Shaping a Minibinder to the Surface of YabP

The site on YabP, a sporulation protein from Bacillota, poses a mixed chemical problem. Nonpolar side chains lie among acidic ones, along strands and loops whose backbone offers hydrogen bonds. A binder must cover the greasy parts while compensating the polar groups for the water they lose. Here the structures and binding effects all come from computation, and none has been measured.

The target sequence is: MENHYIQMENKKKITITEVTSVEGFDEETILANLADEGLVITGKNLHIEVLDLEDGKLVAEGEIEALTYTKKKAKTKFIDRFRK

The starting minibinder, 93 residues long, is: MSRRALARLRELIRMVRRVAEAPPDIRRRMIRRYADLLYRTVVRRKFGSKELLEKVKESYERFKKAKDDEERLRRFLEFIDLVEELADYEYNN

Modelled complex:
């Protein structure tokens, strides 16, 4: 069943379904892949609280500032941010 | 366990392992949170053999008790390696 949705609570908690992988993350950015596209979450003090393995539910918390659907991301683009 | 869930577990392991590659100040802020995420995910589903799962639990406890950043990183990697063994067991059984 493909039932993709996003639910945000108080700009501090976001739930995203049908996530297939997380390609990059730090405290300011989470880059998630869906089946055919990417989703970028931007904010501050971000962290991933849950990744439910059966339905691909990702729960993230922090101060959420932006959500952007994008093309799927290559795994290496956001890893370089950890090397700073 | 379904093939999707196993694939997602392997992606979660990969994601969490990358915390070890972060600069030290960033790693210090993230390492406990993401070790906990991986642990809760694995324990809730009771993956692997009872023996492997018990080793994972013991490794996680040692990680939590680490006294400095070097020990914490070492225990973190040991924990992740055991979780990967547990995932391999699920794939083969």
């Amino acid at each position: 069943m493909e039932n993709h949705y996003i639910q945000m609570e108080n700009k501090k908690k976001i739930t995203i379904t049908e996530v297939t992988s997380v390609e990059g993350f730090d405290e300011e950015t989470i880059l998630a892949n869906l089946a055919d596209e990417g989703l970028v979450i931007t904010g501050k003090n971000l962290h991933i609280e849950v990744l439910d393995l059966e339905d691909g539910k990702l729960v993230a918390e922090g101060e959420i500032e932006a959500l952007t659907y994008t093309k799927k991301k290559a795994k290496t683009k956001f890893i370089d941010r950890f090397r700073k | 366990m379904s093939r999707r869930a196993l694939a997602r577990l392997r992606e979660l392991i990969r994601m969490v392992r990358r915390v070890a590659e972060a600069p030290p100040d960033i790693r210090r802020r993230m390492i406990r949170r993401y070790a906990d995420l991986l642990y809760r995910t694995v324990v809730r589903r009771k993956f692997g053999s009872k023996e492997l799962l018990e080793k994972v639990k013991e490794s996680y406890e040692r990680f939590k008790k680490a006294k400095d950043d070097e020990e914490r990183l070492r225990r973190f990697l040991e924990f992740i390696d055991l979780v990967e063994e547990l995932a391999d067991y699920e794939y083969n059984n």

The binder presents two helices. Its first runs from target Leu53 across the strand bearing Val22 and Phe25, and its second lies against target Phe25 and the stretch from His47 to Glu54. Each round makes one or more swaps in the parent, the best design so far.

In round 1, I26V is predicted to leave binding about the same. Binder Ile26, in the second helix, rests against target Phe82, whereas the shorter valine keeps no steady contact. That nonpolar contact apparently contributes little, and the starting design remains the parent.

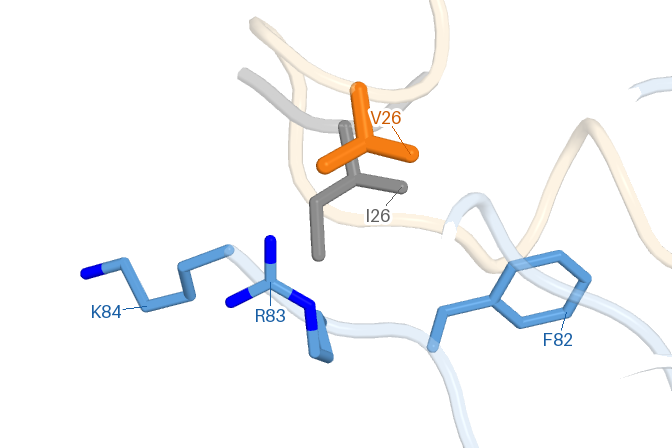
I26V near target Phe82, Arg83 and Lys84, with the old side chain gray, the new one orange and target residues blue. Here and below, any dashes link polar atoms that lie close in one sampled model; some don't hold up in repeat predictions, and the text doesn't count them.

In round 2, E21H+I26R favors binding in the model. Binder Glu21 only grazes target Ile79 and Phe82, and His21 has no lasting partner. Binder Arg26 trades the packing on target Phe82 for a faint touch on Asp26 and Glu28. These contacts hardly explain the gain, although removing a negative charge and adding a positive one may suit an acidic surface. Both swaps are carried forward.

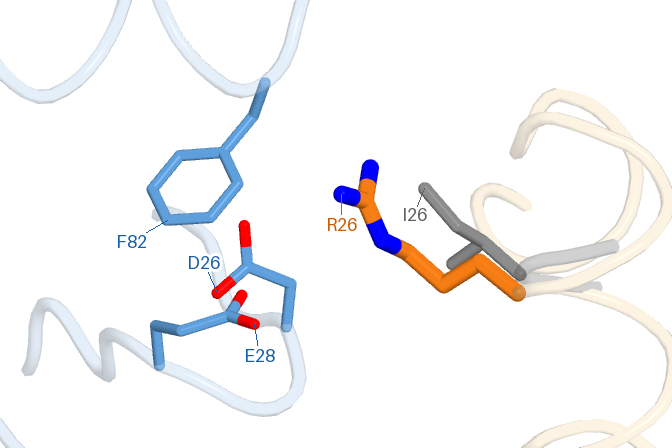
I26R with target Asp26, Glu28 and Phe82.

The A5I+R40K variant of round 3 is expected to engage the target less strongly than the parent does. In the binder's first helix, Ile5 lies on target Leu53 and Glu54, as alanine does. In the second, Arg40 hydrogen-bonds to the backbone of target Glu49, and lysine loses this bond despite keeping the charge. Either the missing bond or the added bulk could be responsible, and neither swap is kept.

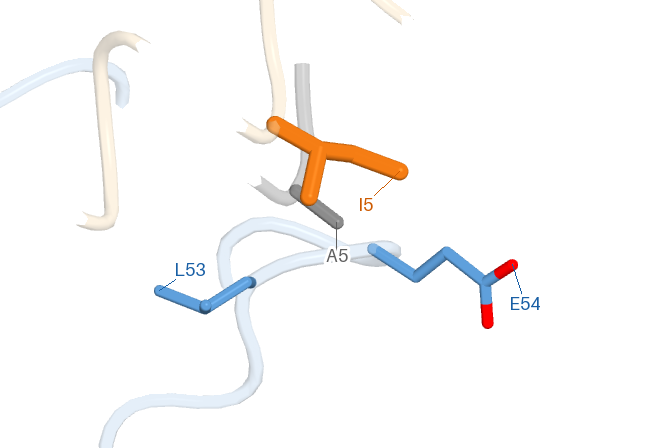
A5I beside target Leu53 and Glu54.

In round 4, R8Y+E11K+R26V+R45E greatly reduces predicted binding. Binder Arg8 donates hydrogen bonds to the backbone of target Val19, Leu53 and Glu54, whereas tyrosine merely leans on Leu51 and Leu53. At binder position 45, glutamate replaces a salt bridge to target Glu54 with like charge near Asp52 and Glu54, and the binder shifts. A new salt bridge from binder Lys11 to target Glu23 and packing of binder Val26 on target Phe82 evidently cannot compensate. The parent stands.

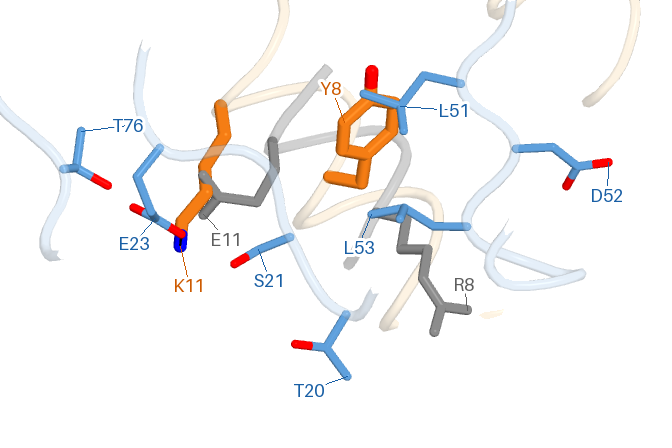
R8Y+E11K with target residues including Ser21, Glu23, Leu51 and Leu53.

In round 5, R33M in the second helix favors modelled binding. Binder Arg33 hydrogen-bonds to target His47, while methionine settles against target Phe25, a natural partner for a flexible nonpolar chain. The binder repositions, its Tyr34 gaining a hydrogen bond to the backbone of target Phe25 and its Ser2 a backbone hydrogen bond to target Glu54. The benefit may arise from the new pose as well as the new packing. Met33 enters the parent.

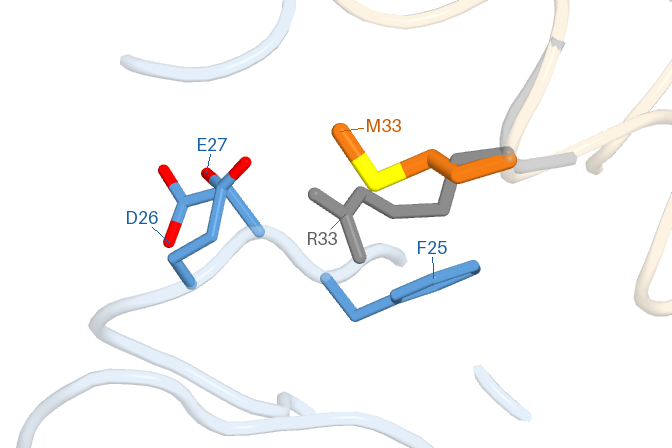
R33M near target Phe25, Asp26 and Glu27, with the old binder laid onto the new pose.

The R18K+M30L+R40L+R45S variant of round 6 is predicted to engage the target far less strongly than the parent. It cannot be placed reliably, so only the old contacts offer clues. Binder Arg18 bonds to the target backbone at Glu23, and Arg40 does so at Ile48 and Glu49. Binder Met30 touches target Phe82, and binder Arg45 pairs with target Asp52 and Asp55. Disturbing all of these together may be too costly, and the swaps are dropped.

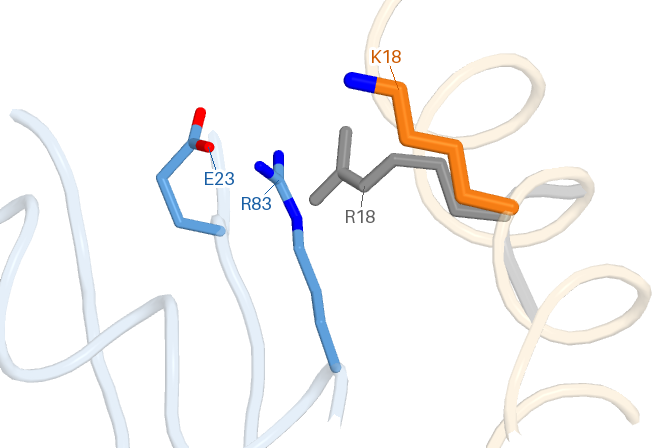
R18K near target Glu23 and Arg83, with the variant laid onto the parent's pose.

In round 7, L9I sharply reduces computed binding. At this position in the first helix, both leucine and isoleucine contact target Leu53. Elsewhere the contacts rearrange, with losses including the salt bridge from binder Arg44 to target Asp52, but they do not clearly explain so large an effect. Isoleucine branches closer to the backbone and may fit the helix or the interface less well. Leu9 stays.

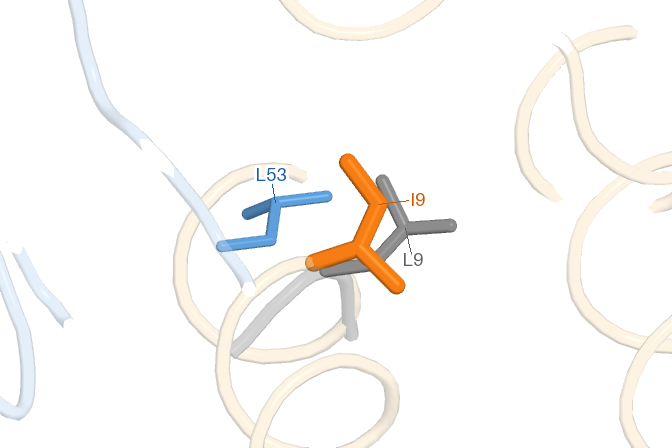
L9I beside target Leu53.

In round 8, E11K+R18G+A22F+M33A is predicted to favor binding. Binder Lys11 still touches target Ser21 but removes a like charge near target Glu23. In the binder's loop, Phe22 reaches target Phe82, an aromatic contact that alanine cannot supply, and binder Ala33 still meets target Phe25. Binder Gly18 gives up a hydrogen bond to the target backbone at Glu23, while binder Arg26 gains a salt bridge to target Asp26. Reduced repulsion and aromatic packing are plausible causes, though neither is isolated. All four swaps pass into the parent.

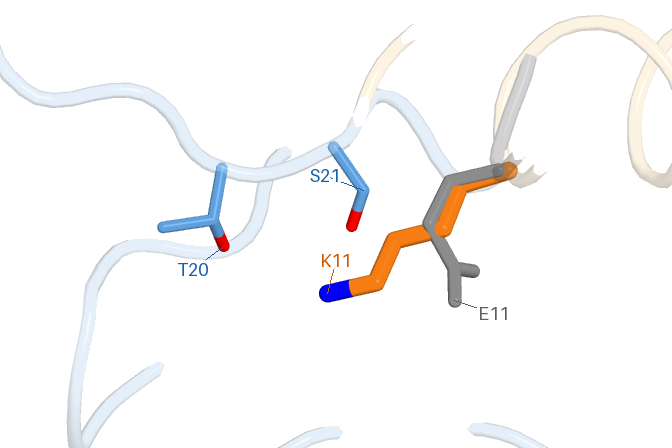
E11K beside target Thr20 and Ser21.

The L9M+L12Q+Y34W+L37V variant of round 9 engages the target far less strongly than the parent in the model, and has no dependable pose. In the parent, binder Leu9 and Leu12 cover target Leu53 and Leu51, while binder Tyr34 and Leu37 gather around target Phe25. Making one of these side chains polar and reshaping the others probably spoils the nonpolar center of the interface. The parent is retained.

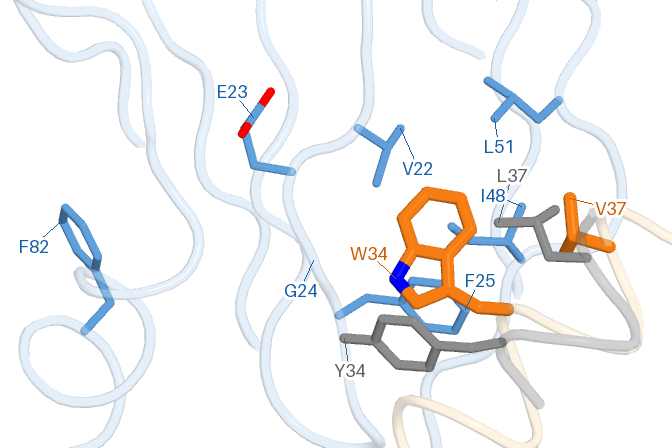
Y34W+L37V with target residues including Phe25, Ile48 and Leu51.

In round 10, R8L+L9R+Y34F+F47L greatly reduces expected binding, and the variant's placement is uncertain. Leucine and phenylalanine lack the groups with which binder Arg8 and Tyr34 bond to the target backbone. Binder Leu9 and Phe47 both contact target Leu53, so the other swaps would give that nonpolar residue a charged neighbor and a smaller cover. Any of these changes could contribute, and none is kept.

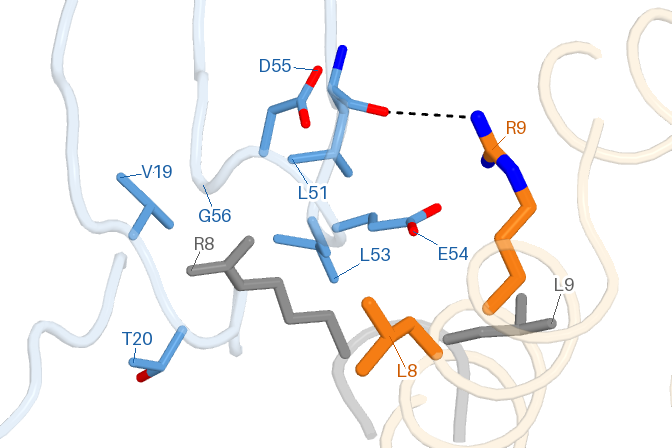
R8L+L9R with target residues including Val19, Leu53 and Glu54.

In round 11, M30K+R45A has a roughly neutral influence on predicted binding. Binder Met30 lies against target Phe25 and Asp26, which lysine only brushes. Binder Ala45 forfeits arginine's salt bridges to target Asp52 and Asp55. These contacts seem dispensable here, perhaps because water competes for the charges, or because binder Met15 compensates by regaining target Phe25. The parent is unchanged.

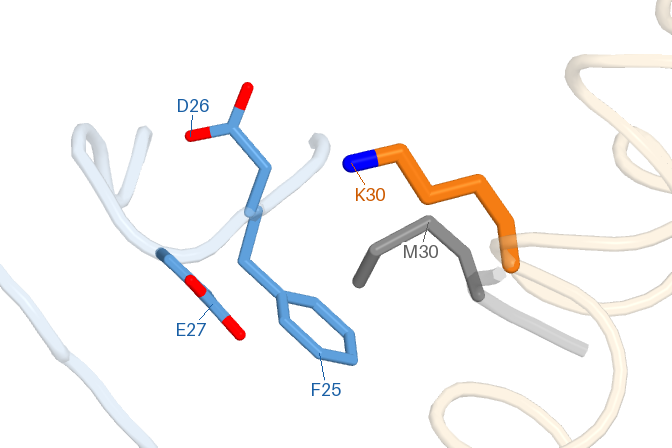
M30K near target Phe25, Asp26 and Glu27.

The M1H+R26F variant of round 12 is computed to engage the target far less strongly than the parent, with no reliable pose. Binder Met1 scarcely reaches target Glu54, whereas binder Arg26 pairs with target Asp26 and lies against Phe82. Phenylalanine cannot form that salt bridge, making position 26 the likelier cause, although the swaps are not tested separately. Both are discarded.

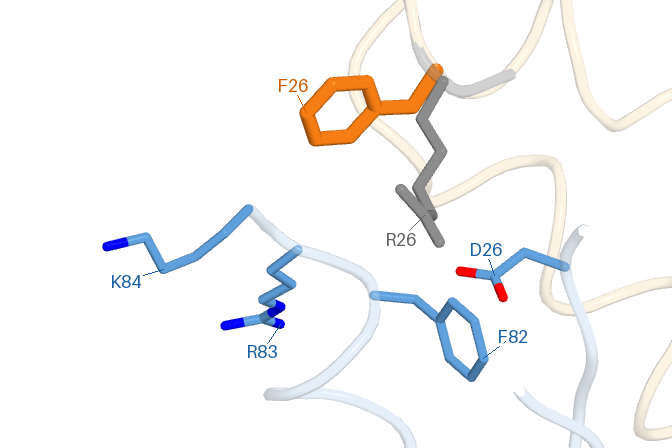
R26F near target Asp26 and Phe82, with the variant laid onto the parent's pose.

In round 13, R8Q+M15R+M30L+A33Q strongly reduces modelled binding. Binder Gln8 touches target Ser21 but makes none of arginine's backbone hydrogen bonds. Binder Leu30 and Gln33 no longer sit firmly on target Phe25, and binder Leu9 and Leu12 lose target Leu53 and Leu51. Binder Arg15 adds bonds to the backbone of target Val22 and Glu23 and a salt bridge to Glu23, where methionine simply packs. These polar gains apparently cannot repay the losses, so the parent stays.

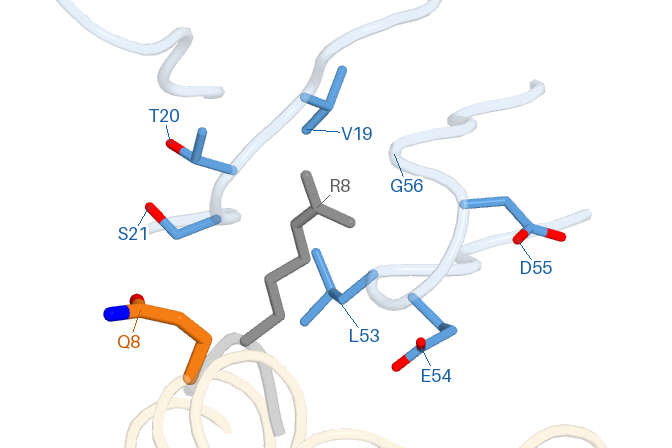
R8Q with target residues including Val19, Ser21, Leu53 and Glu54.

In round 14, L9H+Y34W is predicted to disfavor binding heavily. Binder His9 still meets target Leu53, and binder Trp34 preserves both the packing and the backbone bond at target Phe25, so the local contacts explain little. However, binder Arg8 loses its bond to target Val19, and binder Ala5 leaves target Leu53. A more polar residue at position 9 or a larger ring at 34 may unsettle the first helix. Neither swap is adopted.

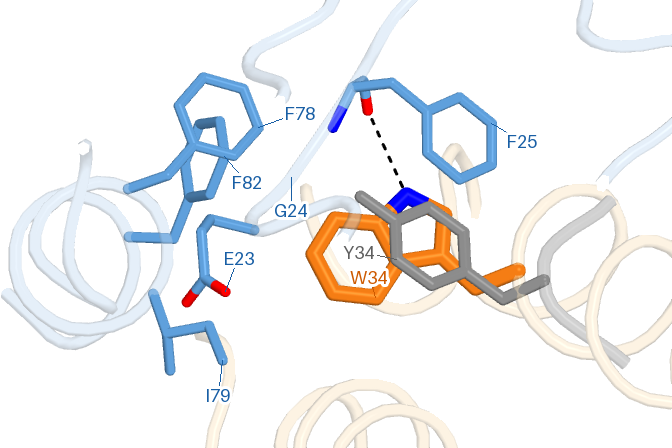
Y34W with target residues including Gly24, Phe25 and Phe82.

The L9Y+L12I+M15Y+R26E variant of round 15 is expected to engage the target far less strongly than the parent, and no trustworthy pose emerges. The first three swaps reshape the helical face that covers target Leu53, Leu51 and Val22 through Gly24, possibly crowding it. Binder Glu26 would also present a like charge to target Asp26, in place of arginine's salt bridge. The parent is kept.

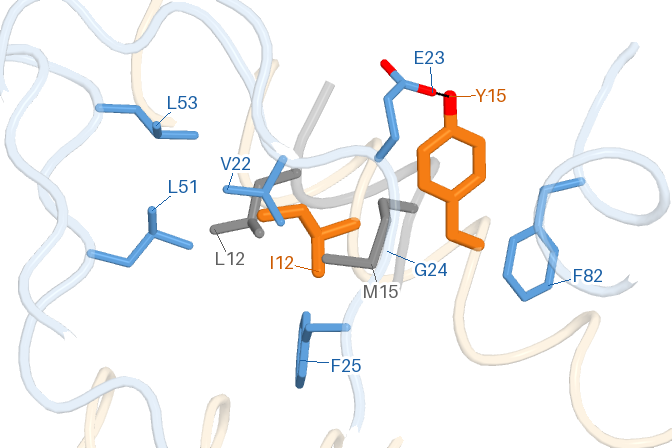
M15Y+L12I with target residues including Val22, Gly24, Leu51 and Leu53.

In round 16, A5I+Y34H reduces predicted binding. Binder Ile5 retains alanine's contacts with target Leu53 and Glu54, but nearby Ser2 of the binder loses its hydrogen bonds to Glu54. Binder His34 touches target Phe25 without bonding to its backbone, plausibly because histidine is shorter than tyrosine. As in round 3, the effect of A5I cannot be separated from its companion's, and the variant is set aside.

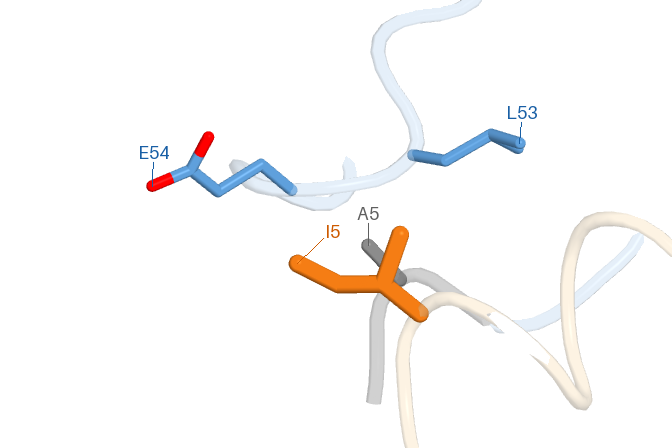
A5I with target Leu53 and Glu54.

In round 17, A5R strongly disfavors binding in the model. Binder Arg5 keeps alanine's contacts with target Leu53 and Glu54 and adds a salt bridge to the latter. Yet binder Ser2 loses its hydrogen bonds to that glutamate, and binder Phe47 no longer rests on it. The long side chain probably displaces interactions worth more than its own, and Ala5 remains.

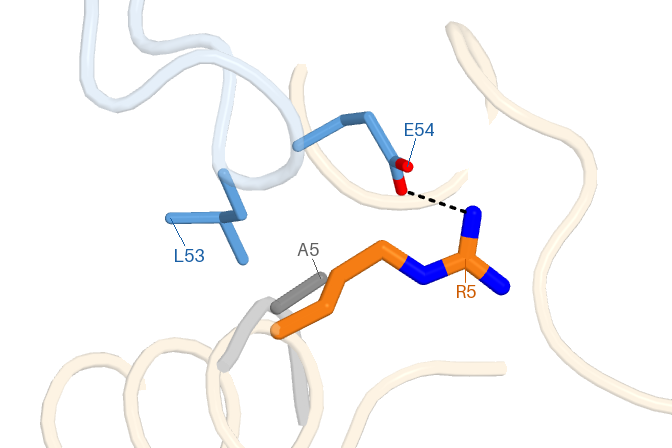
A5R beside target Leu53 and Glu54.

The best design overall comes from round 8 and differs from the start by E11K+R18G+E21H+A22F+I26R+R33A. It is predicted to bind far better than the starting design, and its interface is modelled with confidence.

Its sequence is: MSRRALARLRKLIRMVRGVAHFPPDRRRRMIRAYADLLYRTVVRRKFGSKELLEKVKESYERFKKAKDDEERLRRFLEFIDLVEELADYEYNN

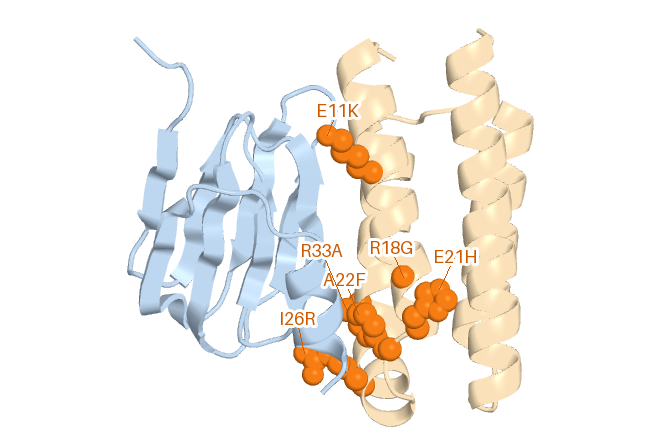
The final complex, with the target pale blue, the binder pale orange and side chains that differ from the start as orange spheres.

The predictions favor a closely fitted nonpolar face supported by hydrogen bonds to the target backbone. Binder Leu9, Leu12, Met15, Leu37 and Phe47 cover target Leu53, Leu51, Val22, Ile48 and Phe25. Single swaps give the clearest evidence for leucine at binder position 9 and a small residue at 5, and for methionine over arginine at 33, where alanine also serves in the final design. Binder Arg8, Tyr34 and Arg40 supply backbone hydrogen bonds, although their importance is inferred from combined swaps.

Around this center, the favored design has binder Lys11 near target Glu23, binder Arg26 at target Asp26 and binder Phe22 against target Phe82, while binder positions 30 and 45 tolerate some change. The predictions argue against acidic side chains facing the target's carboxylates, bulk at binder position 5, polar or reshaped replacements for the interface leucines, and salt bridges gained at the expense of existing packing and backbone bonds.